# Fitting a helical minibinder to riboflavin kinase

The surface covered by this binder spans several strands of the target, their neighboring loops and an adjoining helix, mixing nonpolar side chains with charged ones. The target is riboflavin kinase from Candidatus Paceibacterota, possibly a single domain of it, and the binder is an 80-residue helical miniprotein. All structures and binding outcomes here are predictions from modeled complexes, not measurements.

Target sequence: MTQTDSKNSNWISATVLSGDKTGRTINSPTINLNPKLMPPPEQEMPGVYGCLVKVDKNIYKGALYFGPRLVKNETENVLEIFILDFSENIYDQTVLFRVGLFIRSPKNFDSLEKMRDTIAADVARIEKEIRLP

Starting binder: MSAKEELKEILEELIEEAEFLLREAEEEGEKKAEKLAKELLEFLKDKRKNVDSSDGSEDQRRKLIRELRAIKAIIFRFYI

Initially, binder helix 2 lay along the target's D110 to R116 stretch, helix 3 reached from its I119 across to T30 and F82, and helix 1 touched its R24. Each design added swaps to the running best, at first the starting binder, and was ranked against it.

## Helix 2 and its neighbors

The first design, F43Y+R66Q+F78L+Y79R, ranked about the same as the start and was set aside. Binder Y43 packed on target L112 and R116 just as phenylalanine had. On helix 3, Q66 gave up a salt bridge to target E127, L78 traded target Y65 and E80 for M115, and R79 left target R104, F109 and I119 for a backbone hydrogen bond to target R69. New packing by binder I74 and F76 may have offset the losses.

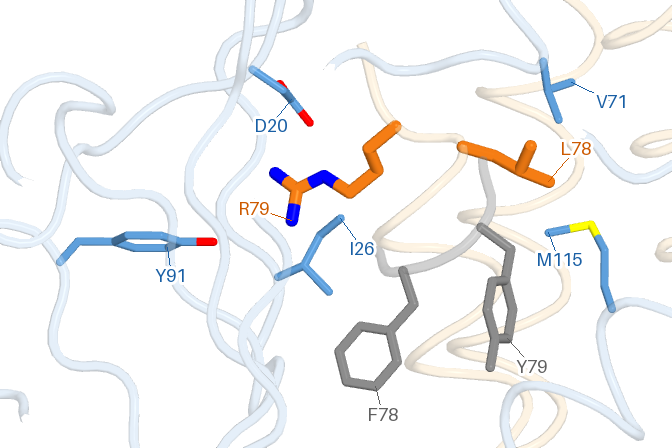
Y79R and F78L near target V71 and M115, with the old binder laid onto the new pose, old side chains gray, new ones orange and target residues blue. Here and below, any dashes link polar atoms that lie close in one sampled model; the description keeps to bonds found in a majority of the models.

E16D+L40Q ranked worse, and no reliable complex emerged. Binder E16, on helix 1, had formed a salt bridge with target R24, while L40 had rested on target L112. Aspartate has less reach than glutamate, and glutamine puts a polar amide against leucine, so either could have been responsible.

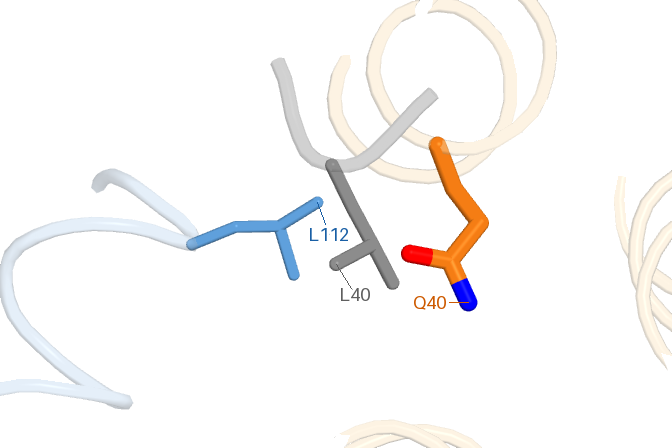
L40Q beside target L112.

With K32Q+E39Y, the ranking was far worse and the binder's placement uncertain. Glutamine lacks the charge that had paired binder K32 with target D110. Binder E39 had hydrogen-bonded to the backbone of target L112, an arrangement that a bulky tyrosine might not reproduce.

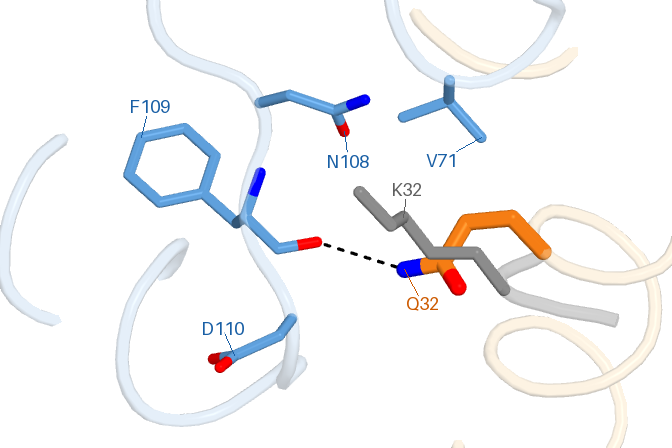
K32Q near target N108, F109 and D110.

E17R+K35R+L36A+E39K also ranked far worse, without a dependable pose. Binder E17 had only grazed the target, but K35 and E39 had bonded to the backbone at target D110 and L112, and L36 had packed on target V71, S111 and M115. Alanine would fill little of that space, although the other swaps, including two charge reversals, may have mattered too.

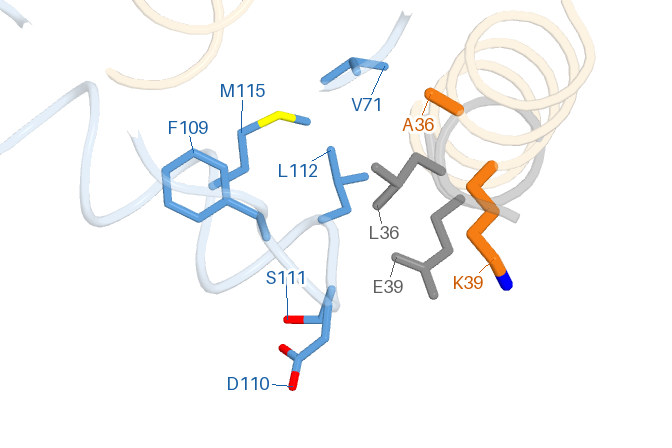
L36A and E39K with target V71, S111, L112 and M115.

## Helix 3 and the flanking loops

E30Y+A70V+R77H+I80L ranked far better and became the running best. In a binder loop, E30 had hardly reached the target, whereas Y30 packed on target K72, whose long aliphatic stem suits an aromatic ring. On helix 3, V70 offered target F82 more nonpolar surface than alanine, and H77 kept arginine's contacts while adding a hydrogen bond to target S28. The terminal L80 exchanged packing on target V71 and K72 for a backbone hydrogen bond to the latter. Binder E17 and K72 also reached target T25. The gain could not be assigned to any single swap.

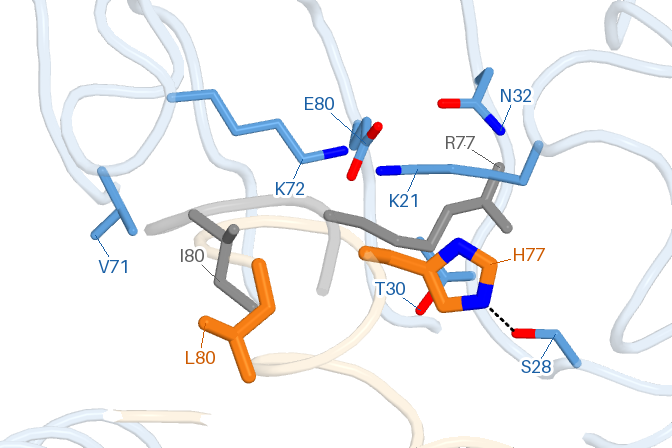
R77H and I80L among target S28, T30, V71 and K72.

The design carrying K32R+L40M+F78R+L80M ranked worse. Binder M40 still touched target L112, but R32 lost the salt bridge to target D110, and M80 made no lasting contact. Binder F78 had packed on target Y65 and E80; arginine barely engaged the surface. The pose shifted and binder I75 left target M115, suggesting that lost packing outweighed the contacts gained.

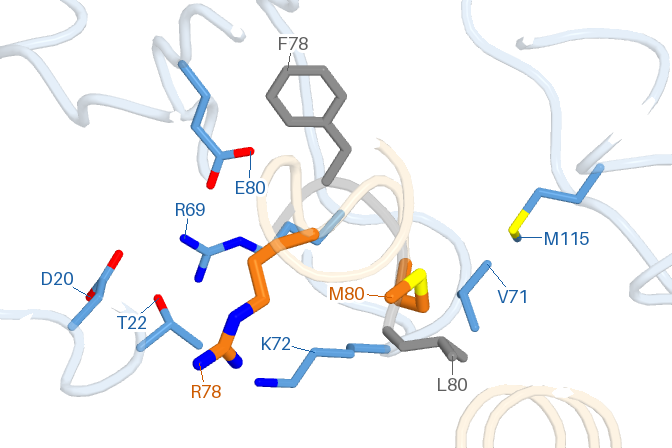
F78R and L80M near target R69, V71, K72 and E80.

K32R+F43Y+E67T+F76W ranked far worse. Binder R32 again dropped the bridge to target D110. The short, neutral T67 could not replace glutamate's salt bridge to target R116, and Y43 lost its packing on that arginine. Binder W76 reached target T30, where phenylalanine had had no stable partner, but the pose moved and helix 3 lost backbone hydrogen bonds to target T30 and R69.

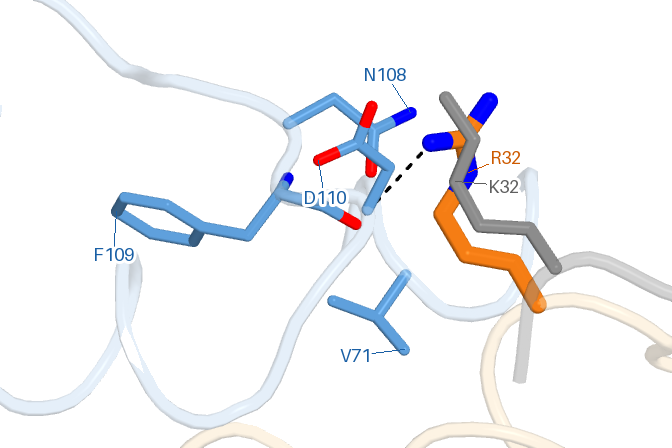
K32R with target N108, F109 and D110.

K32R+L41I+R69K+A73V ranked better and was carried forward. Binder R32 only packed on target N108, so the D110 bridge was evidently dispensable here. Position 41 stayed out of contact, making helix 3 the likelier source of the gain. Binder K69 formed salt bridges with target D85 and E127, where arginine had found no steady partner. V73 gave up alanine's contacts with target P29 and T30 and lay between target F82 and I119. In the shifted pose, binder V70 packed on target R116, I119 and A120.

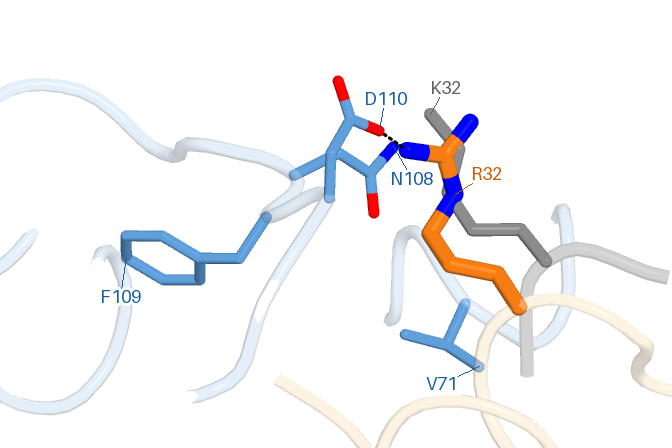
K32R near target V71, N108 and D110.

## The rim and the strand surface

For Y30F+E67K+V70T+F76E, the ranking was far worse, with no trustworthy pose. Binder F76 had by now settled against target I26, S28, P29 and F82, and glutamate brought a charge to that largely nonpolar patch. Binder K67 replaced the partner of target R116 with a like charge, T70 made a packing position more polar, and F30 lacked tyrosine's hydroxyl. Any of these could have contributed.

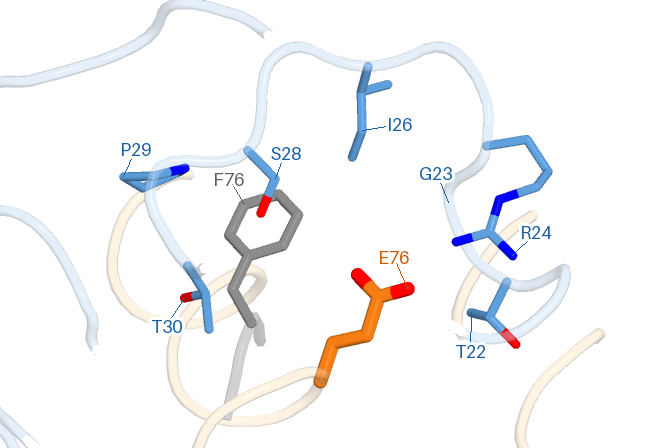
F76E near target I26, S28, P29 and T30.

F20R+E39R+F43M+L80Y left the ranking about the same and was not kept. On helix 1, R20 replaced packing on target T22 and R24 with a like charge near R24. Binder R39 lost the backbone bond to target L112 but gained a salt bridge to target E113, perhaps compensating. M43 kept target L112 but not R116, and Y80 packed on target Y65 as leucine had. The bridge from binder E67 to target R116 also vanished, so it was apparently not essential.

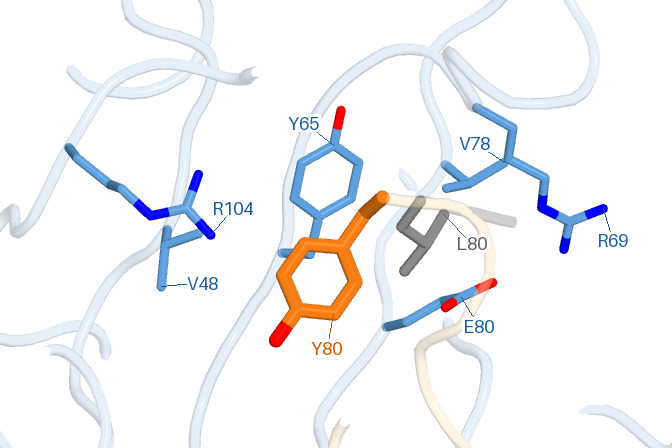
L80Y beside target Y65, R69 and E80.

L21A+Y30F+R32Y+F76E ranked far worse. Binder position 21 remained out of contact, F30 still packed on target K72, and Y32 moved from target N108 to V71 and the F109 backbone. Binder E76 hydrogen-bonded to target S28 and T30 but lost the ring's packing on I26, P29 and F82. Polar bonds seemed a poor substitute, though the shifted pose also loosened binder K35 and L36 from target D110 and S111.

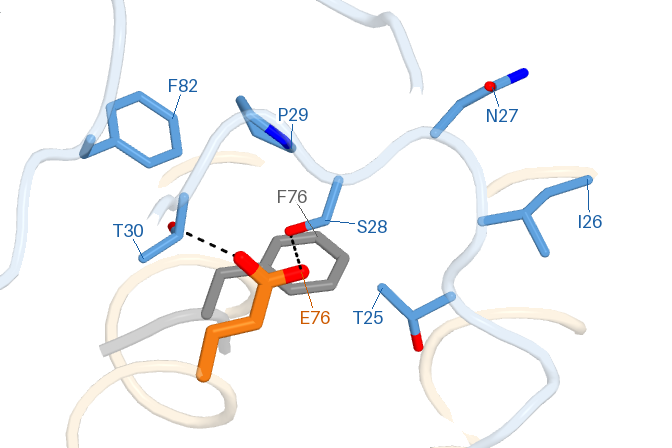
F76E among target I26, S28, T30 and F82.

I74V+F76W ranked better, giving a new running best. The smaller binder V74 retained isoleucine's contacts with target M115, R116 and I119. W76 lay across the strands, on target T30, A63, Y65, E80, I81 and F82, and hydrogen-bonded to target E80, which an indole NH can do and phenylalanine cannot. Binder V73 gained target V123, while H77 moved to target R104 and I119. F76W had earlier appeared in a design that ranked far worse, so its value probably depended on the surrounding residues and pose.

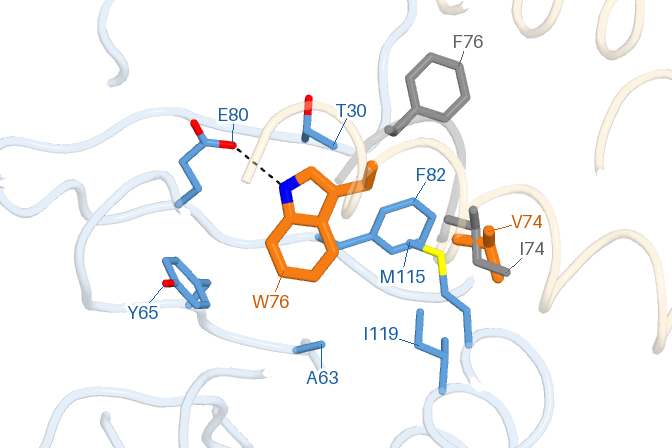
F76W and I74V with target Y65, E80, F82, M115 and I119.

## The face of helix 3

Y30F+L40M+K69Y+Y79Q ranked far worse. Binder Y69 packed on target F82 and L84 and bonded to the D85 backbone, but forfeited lysine's salt bridges to target D85 and E127. F30 lost target V71, M40 kept target L112, and position 79 stayed peripheral. Binder W76 and H77 also lost their hydrogen bonds. Removing the charge beside an acidic patch was a plausible cause, although every design containing Y30F had fared badly too.

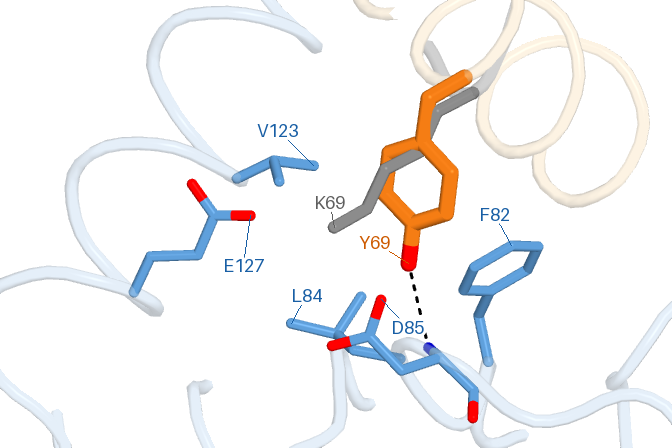
K69Y near target F82, L84, D85 and E127.

A far worse ranking followed V74R+Y79E. Binder R74 retained only I119 of valine's target partners and brought a positive charge close to target R104. E79, like the tyrosine before it, merely brushed the surface. The pose shifted and binder K69 lost target D85, as might be expected if arginine did not fit valine's site.

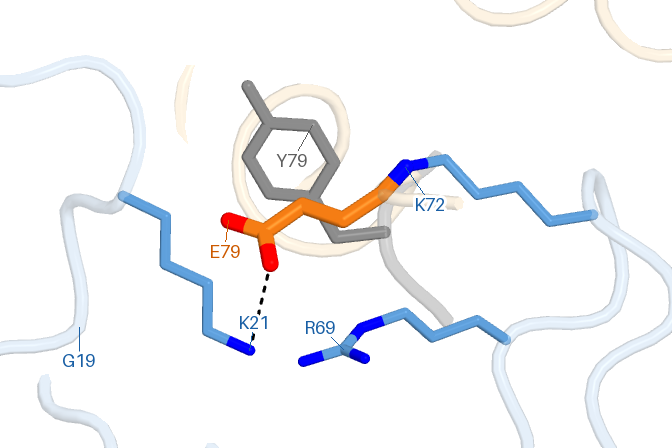
Y79E near target R69 and K72, with the old binder laid onto the new pose.

V73Y+V74W ranked far worse as well. Binder Y73 left target I119 and V123 for P29, and W74 left target M115 and R116 to occupy V73's former site. Both rings found packing, but their bulk appeared to displace the helix, separating binder K69 from target D85 and V70 from target A120.

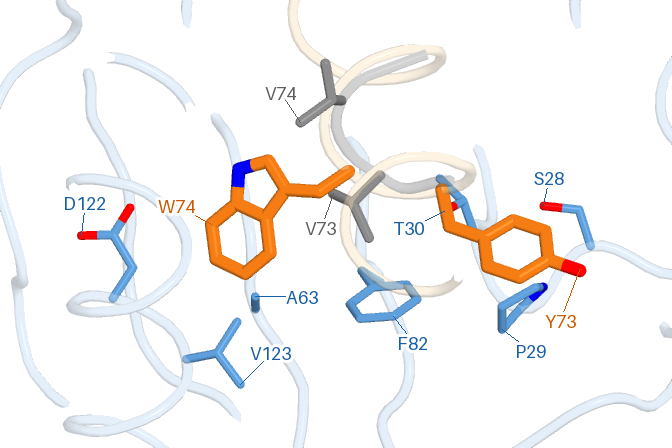
V74W and V73Y near target P29, F82 and V123, with the old binder laid onto the new pose.

E17G+V74N ranked far worse. Binder position 17 was marginal before and after, though glycine can destabilize a helix. N74 touched the same target residues as valine, but presumably paid a price for burying an amide against M115 and I119. The pose shifted, costing binder K69 its bridge to target D85 and H77 its hydrogen bond to target R104.

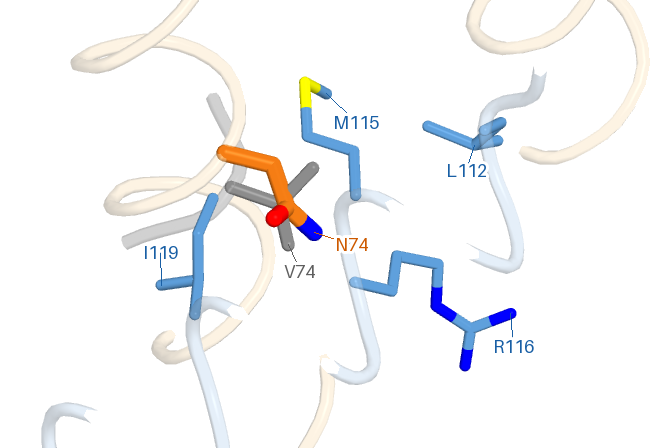
V74N with target M115, R116 and I119.

## The whole interface

The best design overall was the one that added I74V+F76W to E30Y+A70V+R77H+I80L and K32R+L41I+R69K+A73V. It ranked far better than the start and had a confidently predicted interface.

Final binder: MSAKEELKEILEELIEEAEFLLREAEEEGYKRAEKLAKELIEFLKDKRKNVDSSDGSEDQRRKLIRELKVIKVVIWHFYL

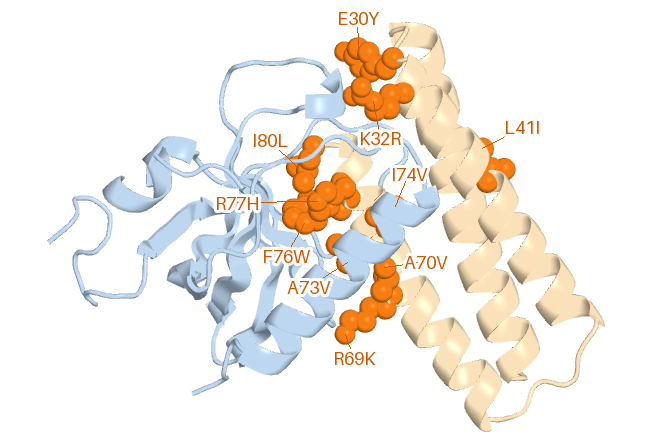
The final complex, with the target pale blue, the binder pale orange and side chains that differ from the start as orange spheres.

Since swaps always came in groups, the preferences at individual positions remained inferences. On helix 3, the predictions favored compact nonpolar residues at binder positions 70, 73 and 74, against target F82 and the helix bearing M115, I119, A120 and V123. Around these, they favored tryptophan at 76 across the strands near target E80, histidine at 77 by target R104, and lysine at 69 by target D85 and E127.

Along helix 2, they favored keeping nonpolar side chains at binder 36, 40 and 43 against target F109 to L112, with tyrosine at loop position 30 on target V71 and K72. Binder positions 32, 39, 43 and 80 tolerated some variation. The predictions argued against large rings at binder 73 and 74, polar or charged groups at 74, glutamate at 76, and removing the positive charge at 69.